# Shaping a nanobody against CheW

The surface that this nanobody covers on CheW, a chemotaxis protein from Gammaproteobacteria, is made of strands, loops and a little helix. It mixes valines and other nonpolar residues with glutamates and several arginines. All structures and binding effects described here are computed, not measured.

The target sequence: MDSESNMQSTNNLLDGVITDEDDEKYVGPSIRCVMFNLDSEVYGINVKKIREVLRVGAIRKVEGSAPSVLGVINVRGVIVTVVDTRLTYGLPTKPVDDLSRIIIVELDTDNIVGMMVDCVMEVKDIPESQFEPMSATKEGASRYLQGIAHYNGDVIVLIDVDSMFSGQT

The starting nanobody: EVQLVESGGGLVQAGGSLRLSCAASGSNVVFFPQRWYRQAPGKQRELVASIYLSGGTDYVDSVKGRFTISRDNAENTLYLQMNSLKPEDTAVYYCWDREISPSNDEYWGQGTQVTVSS

Modelled complex:
Amino acid sequence: MDSESNMQSTNNLLDGVITDEDDEKYVGPSIRCVMFNLDSEVYGINVKKIREVLRVGAIRKVEGSAPSVLGVINVRGVIVTVVDTRLTYGLPTKPVDDLSRIIIVELDTDNIVGMMVDCVMEVKDIPESQFEPMSATKEGASRYLQGIAHYNGDVIVLIDVDSMFSGQT
Amino acid sequence: EVQLVESGGGLVQAGGSLRLSCAASGSNVVFFPQRWYRQAPGKQRELVASIYLSGGTDYVDSVKGRFTISRDNAENTLYLQMNSLKPEDTAVYYCWDREISPSNDEYWGQGTQVTVSS
């Protein structure tokens, strides 16, 4: 029993957490996602696309912007457009409350956009094997998968933020 | 209860290096962004470096090219590698974490002193 190599054993235990999935499923890569809600539905964004999550403060409205655009905010000197993610998915607007958050995403174009959401839940690693195979060519212009995964009995919609914002330009 | 503990501070000669560590205990929760702040005597606390969940980093101009923020997820430890230290880097250095959860709470360490002699 190699308990003395605590940091190595801890590394092996972290590998072991991944290995528990590897041991049973020959687990390949996972996607680490930030999970958020719109109403009761669960969505995920790959953390590789996320800069930070902010509490909602004052948003400066911009006249003439698309209906889903709430306005702009200043993030440490950078002006960031904030969209109402509910409207993007065909949901009615909802008043901002204490659980509302803005997820700051960085697109492949290096543009930074804020997504207002109802609540940010947690970060989870989702094995790629749990995503449904995608006909990406039928759904869009992006190489990034838009997919659906099953997690704890729930259906999770994986958002490709580059696809989500590509038609707006 | 989440606790953040900084270490690695001390007295170092100008031009020298130090590596600060910030260990988080009791955290089942993922933190981002994670940051280092510093406070020199008689001054306000200022941001030094940030690391985002994506792995992206930002630095205040005065430390760019000299300091490197990094994270070891396996050890749940945040680092600040500080090279080419200058007397003006003298300060108490604090780590700062924000949890990813509905509460979105932020946490501060108690600080570690860095003193750079000329």

Residues are numbered sequentially along each chain, without an antibody numbering scheme. Every change is made in the binder, and each design is compared with the template, the best design up to that point.

## The loops around target Val47 to Glu52

What does p.Phe32Ile/p.Tyr52Leu do? Binder Phe32 rests on target Ile50 and Glu52, while binder Tyr52 lies against target Arg51 and hydrogen-bonds to Arg76. The design ranks lower, and no reliable placement on the target emerges. Smaller aliphatic side chains may be poor substitutes for the flat rings, and leucine cannot make the tyrosine's hydrogen bond.

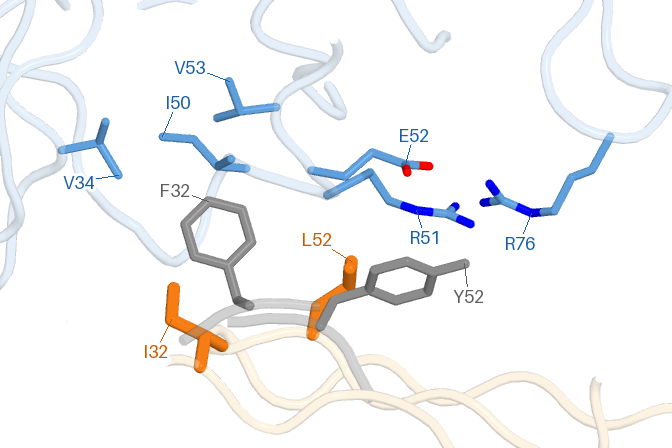
The changes p.Phe32Ile/p.Tyr52Leu near target Ile50, Arg51, Glu52 and Arg76, with old side chains gray, new ones orange and target residues blue. Here and below, any dashes link polar atoms that lie close in one sampled model; the description keeps to bonds found in a majority of the models.

How does p.Leu53Lys/p.Arg98Trp fare? Binder Leu53 touches target Val47, and binder Arg98 sits near the like charge of target Arg55. Predicted binding is weaker. The binding mode is again uncertain, so there are no contacts to interpret. Lysine may be ill suited to a nonpolar neighbor, or tryptophan may be too bulky.

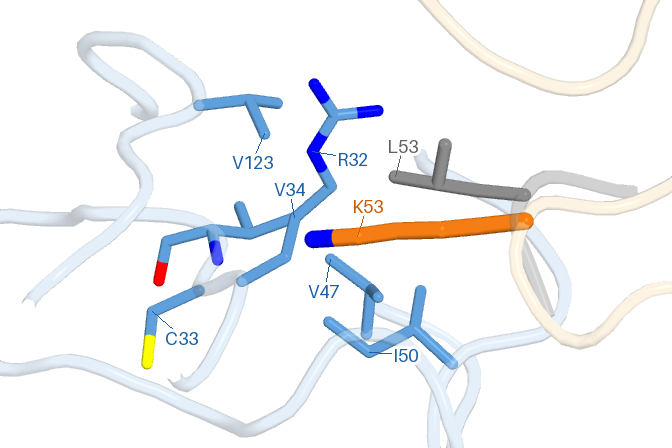
The change p.Leu53Lys near target Arg32, Val47 and Ile50.

What about p.Val30Trp/p.Leu53Tyr, which puts rings in place of binder residues touching target Val123 and Val47, respectively? This design ranks higher and becomes the template. In a shifted pose, Trp30 meets target Arg32 and Val123, while Tyr53 spreads over target Arg32, Val47 and Lys48 and hydrogen-bonds to Arg32. Binder Phe32 also reaches target Val123, and binder Ile100 reaches Val34. The wider coverage probably helps, though neither ring can be credited alone.

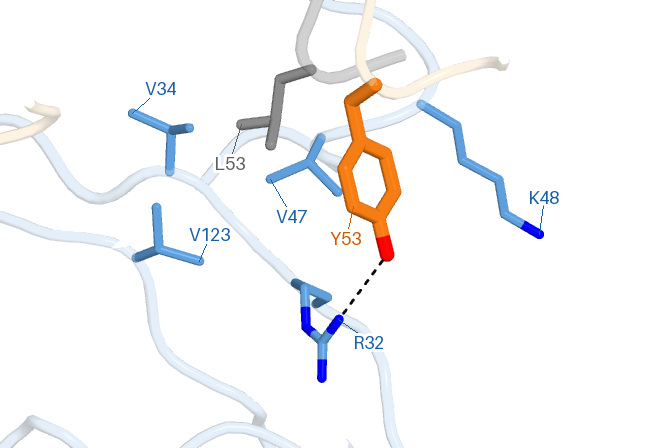
The change p.Leu53Tyr with target Arg32, Val47 and Lys48.

## CDR3 and the target strands

What happens with p.Ile100Val/p.Pro102Met? Binder Ile100 nestles against target Val34, Val53, Glu122 and Val123. Binder Pro102 covers target Cys119 and Met121, and its backbone hydrogen-bonds to Arg101. Predicted affinity decreases sharply, and the complex has no dependable arrangement. Valine offers less nonpolar surface, and losing proline may loosen a loop whose shape matters.

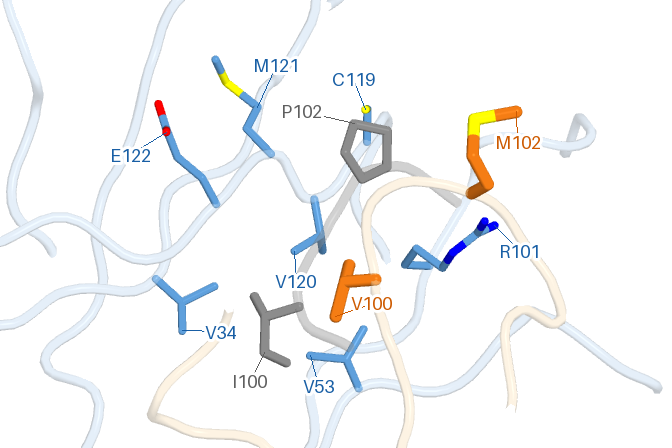
The changes p.Ile100Val/p.Pro102Met among target Val53, Arg101, Cys119, Met121 and Glu122.

And if the same valine comes with a different partner, in p.Arg35Tyr/p.Ile100Val? Binder Arg35 forms a salt bridge with target Glu52, though it also lies near the positive Arg76. The pair is computed to be unfavorable. The nanobody adopts a different pose, in which Tyr35 hydrogen-bonds to target Glu52 and Val100 has no stable contact. A neutral hydrogen bond may not replace a charge pair, and the isoleucine's packing is gone as well.

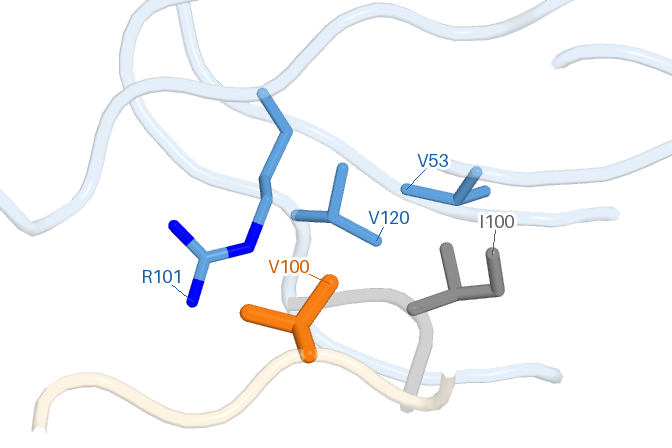
The change p.Ile100Val with target Val53, Arg101 and Val120.

## Target Arg51, Arg55 and Arg76

What is the effect of p.Phe31Glu/p.Tyr52Trp? Binder Phe31 has no consistent partner, while Tyr52 now both leans on and hydrogen-bonds to target Arg51. Predicted binding is much stronger, and both changes enter the template. The pose shifts, with Trp52 lying against target Arg51 and Glu31 only grazing Val123. Binder Asn104 gains a hydrogen bond to target Arg101, while three binder residues lose contacts: Phe32 with target Val123, Tyr53 its hydrogen bond to Arg32, and Asp58 its salt bridge to Arg51. A broad indole ring is a plausible partner for arginine, but the glutamate and the repositioning may contribute too.

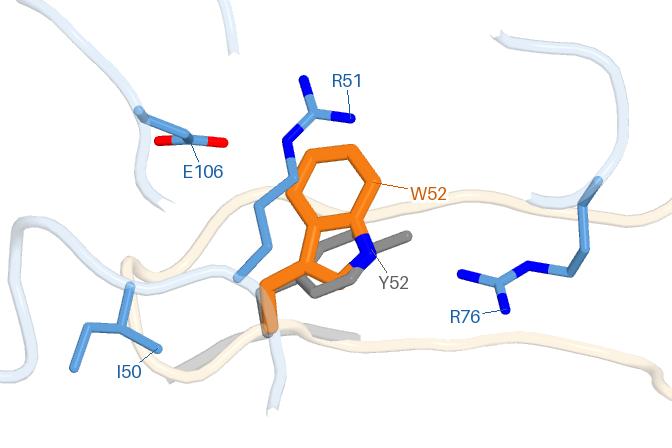
The change p.Tyr52Trp beside target Ile50, Arg51 and Arg76.

What follows from p.Arg98Leu/p.Ile100Met? Binder Arg98 still sits near target Arg55, and Ile100 contacts target Val53, Glu122 and Val123. The design ranks far lower. Leu98 just brushes target Val53, and Met100 keeps the isoleucine's partners while adding Val120. The contacts do not explain the drop, though flexible methionine may fit less snugly than branched isoleucine.

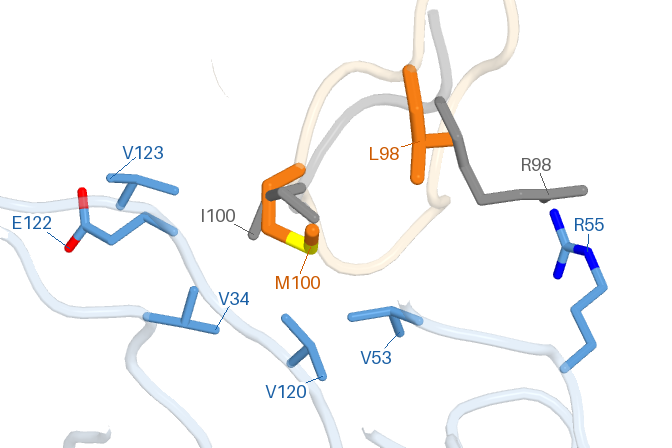
The changes p.Arg98Leu/p.Ile100Met near target Val53, Arg55, Val120, Glu122 and Val123.

How about p.Asp58Glu/p.Arg98Ser, which lengthens a binder acid currently without a steady partner and replaces the arginine near target Arg55? Predicted affinity increases, and the pair is carried forward. Glu58 rests against target Arg76 and forms a salt bridge with it, while Ser98 makes no lasting contact. The extra methylene probably brings the acid within reach. Relief of repulsion may also help, although the tryptophan and leucine designs remove that charge too and still rank lower.

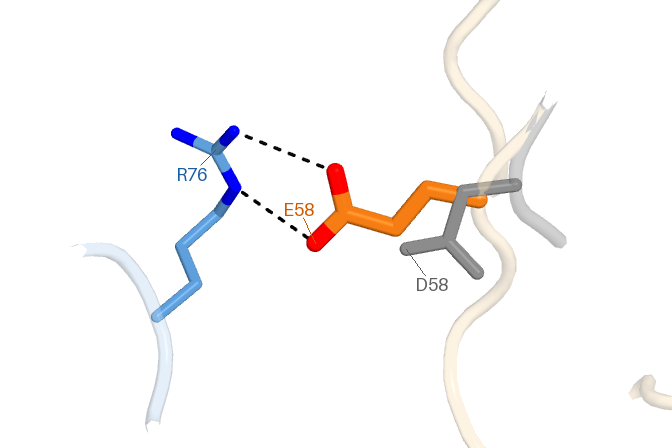
The change p.Asp58Glu with target Arg76.

What does p.Val29Ala/p.Trp52Phe bring? Binder Val29 has no regular contact with the target, and Trp52 lies on target Arg51. The combination is predicted to diminish binding. Ala29 is likewise unengaged, and Phe52 still meets target Arg51, but binder Glu58 gains a salt bridge to Arg51 and stops packing against Arg76. The smaller ring may cover the arginine less well.

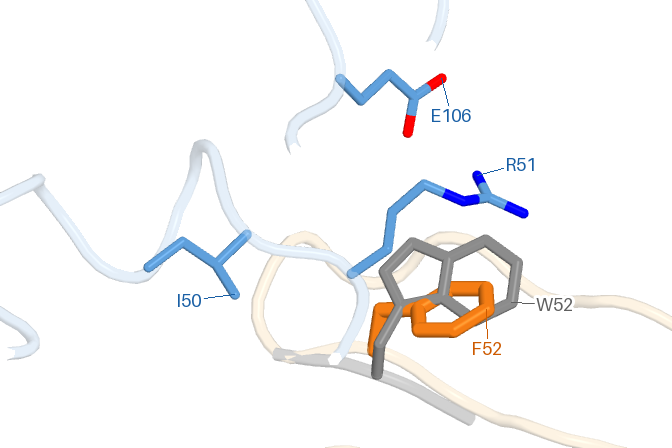
The change p.Trp52Phe near target Ile50, Arg51 and Glu106.

What if p.Val29Tyr/p.Trp52Glu alters the same two positions, offering target Arg51 an acid in place of a ring? Predicted binding is far weaker. Tyr29 finds no steady partner. The binder's new Glu52 does touch target Arg51 and form a salt bridge with it, but it also approaches the negative target Glu106. Binder Glu58 again pairs with Arg51 and loses its packing on Arg76. Repulsion and lost aromatic surface probably outweigh the new charge pairs, a reminder to look at a partner's neighbors.

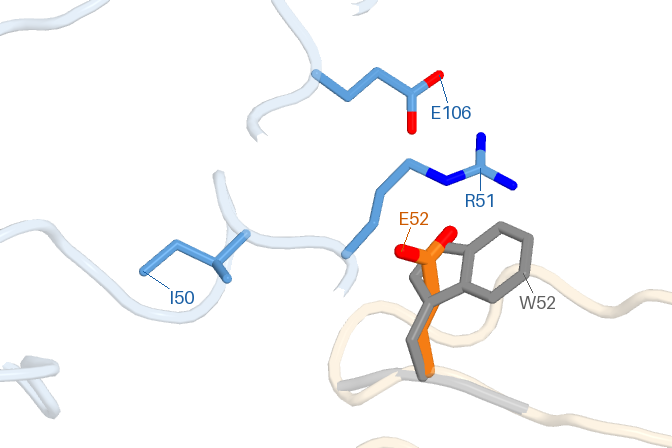
The change p.Trp52Glu with target Ile50, Arg51 and Glu106.

## Target Glu52 and the edge of CDR3

Where does p.Arg35Gly/p.Ser101Leu lead? Binder Arg35 holds its salt bridge to target Glu52, and Ser101 lightly touches target Val120 and Met121. The design ranks much lower, with no trustworthy pose. Glycine gives up the charge pair entirely, and leucine may crowd the loop.

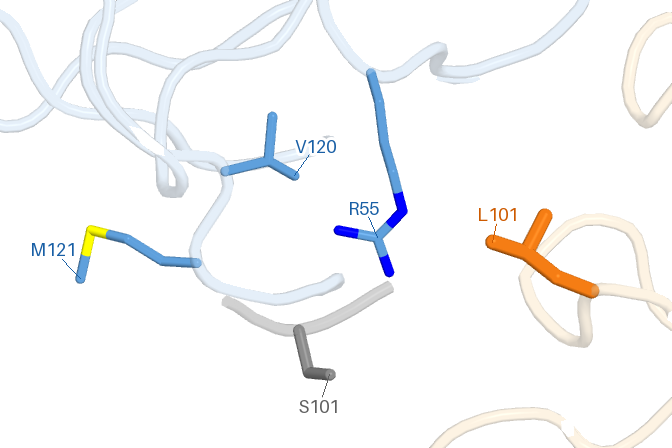
The change p.Ser101Leu near target Arg55, Val120 and Met121.

How does p.Arg35Met/p.Ser103Asp compare? It puts a long, neutral side chain in place of the arginine paired with target Glu52, and an acid in place of a binder serine whose backbone hydrogen-bonds to target Arg55. The result is computed to be strongly unfavorable. In a different pose, Met35 rests on target Arg76 and Asp103 has no persistent contact. Every replacement of binder Arg35 so far accompanies a lower rank, which suggests that its salt bridge matters, though none is tested alone.

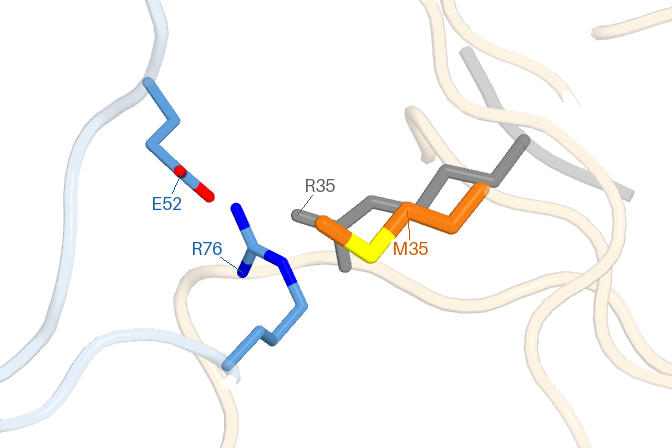
The change p.Arg35Met with target Glu52 and Arg76.

What comes of p.Val29Ile/p.Asn104Trp? Binder Val29 remains unengaged, and in this template Asn104 only skims target Val53, Arg55 and Arg101. Predicted affinity decreases greatly. Ile29 gains no partner, while Trp104 presses against all three target residues and makes a backbone hydrogen bond to Arg55. Elsewhere, binder Leu47 comes to rest on target Arg76 and Glu58 loses its packing there. These contacts give no clear reason for so large a fall, though the bulky ring may strain the fit.

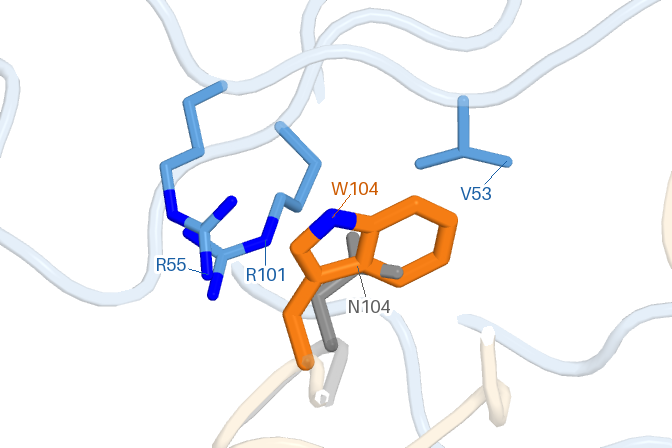
The change p.Asn104Trp among target Val53, Arg55 and Arg101.

## The target backbone at Ile50 and the nonpolar patch

What happens under p.Trp30Thr/p.Tyr53Leu? Binder Trp30 no longer has a steady target contact, while Tyr53 lies across target Arg32, Val47 and Lys48. The pair is predicted to boost binding and joins the template. Thr30 stays unengaged, but Leu53, the starting residue restored, now touches target Ile50 and makes a main-chain hydrogen bond with Arg51. Binder Ser54 gains one with target Ile50 and settles against Lys48. Smaller side chains may let the backbones draw together. Since rings at these positions rank higher in the earlier setting, their value seems to depend on the pose and the rest of the binder.

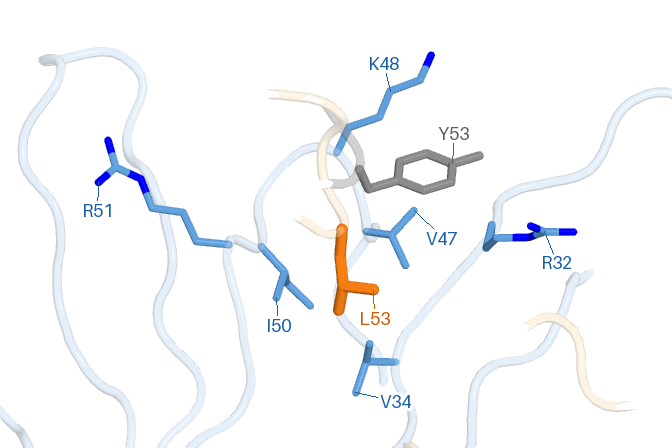
The change p.Tyr53Leu with target Arg32, Val47, Lys48, Ile50 and Arg51.

What does p.Ile100His/p.Ser101Trp do? Binder Ile100 sits against target Val53, Glu122 and Val123, and Ser101 is in slight contact with target Val120 and Met121. The design ranks far lower. The pose shifts, leaving His100 without a stable partner as Trp101 lands on target Val53 and Val120. Binder Asn104 gains packing on target Arg55, but Pro102 leaves target Cys119 and Met121, and Ser103 loses its backbone bond to Arg55. The new rings appear to displace the loop.

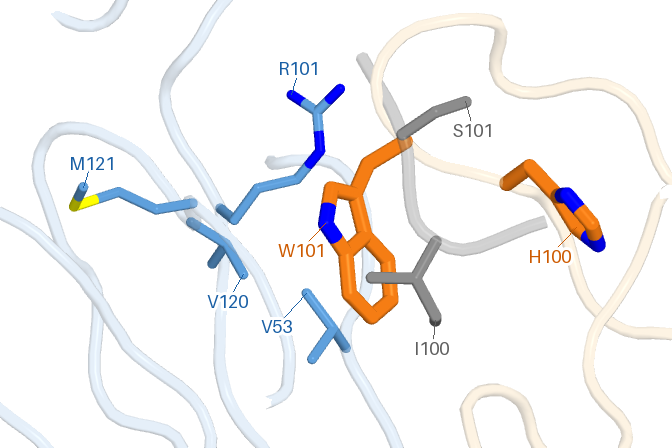
The changes p.Ile100His/p.Ser101Trp near target Val53, Arg101, Val120 and Met121.

## What the CheW surface asks of a binder

The best design carries p.Val30Thr/p.Phe31Glu/p.Tyr52Trp/p.Asp58Glu/p.Arg98Ser. It ranks far higher than the starting nanobody, and its interface is predicted with confidence.

Its sequence: EVQLVESGGGLVQAGGSLRLSCAASGSNVTEFPQRWYRQAPGKQRELVASIWLSGGTEYVDSVKGRFTISRDNAENTLYLQMNSLKPEDTAVYYCWDSEISPSNDEYWGQGTQVTVSS

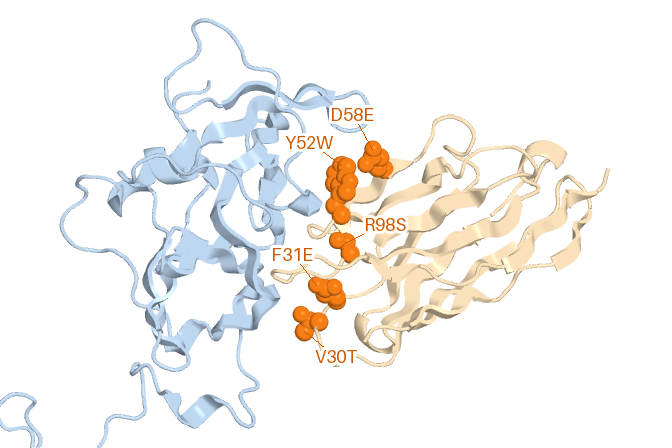
The whole final complex, with the target pale blue, the binder pale orange and side chains that differ from the start as orange spheres.

Because the changes come in pairs, preferences at single positions remain inferences. The predictions favor two charge pairs: binder Arg35 with target Glu52, and the longer acid, binder Glu58, with target Arg76. For target Arg51 they favor a broad ring, binder Trp52. Beside it, binder Leu53 and Ser54 allow main-chain hydrogen bonds to target Val47, Ile50 and Arg51.

In CDR3, they favor branched, nonpolar Ile100 against target Val53, Glu122 and Val123, and rigid Pro102 over target Cys119 and Met121. Small residues suit binder positions 98, 101, 103 and 104, in a loop that hydrogen-bonds to target Arg55 and Arg101, largely through its backbone.

The predictions argue against removing the charge at binder position 35, placing an acid at binder position 52 near target Glu106, replacing Ile100 or adding bulk along CDR3, even when the larger side chain makes new contacts.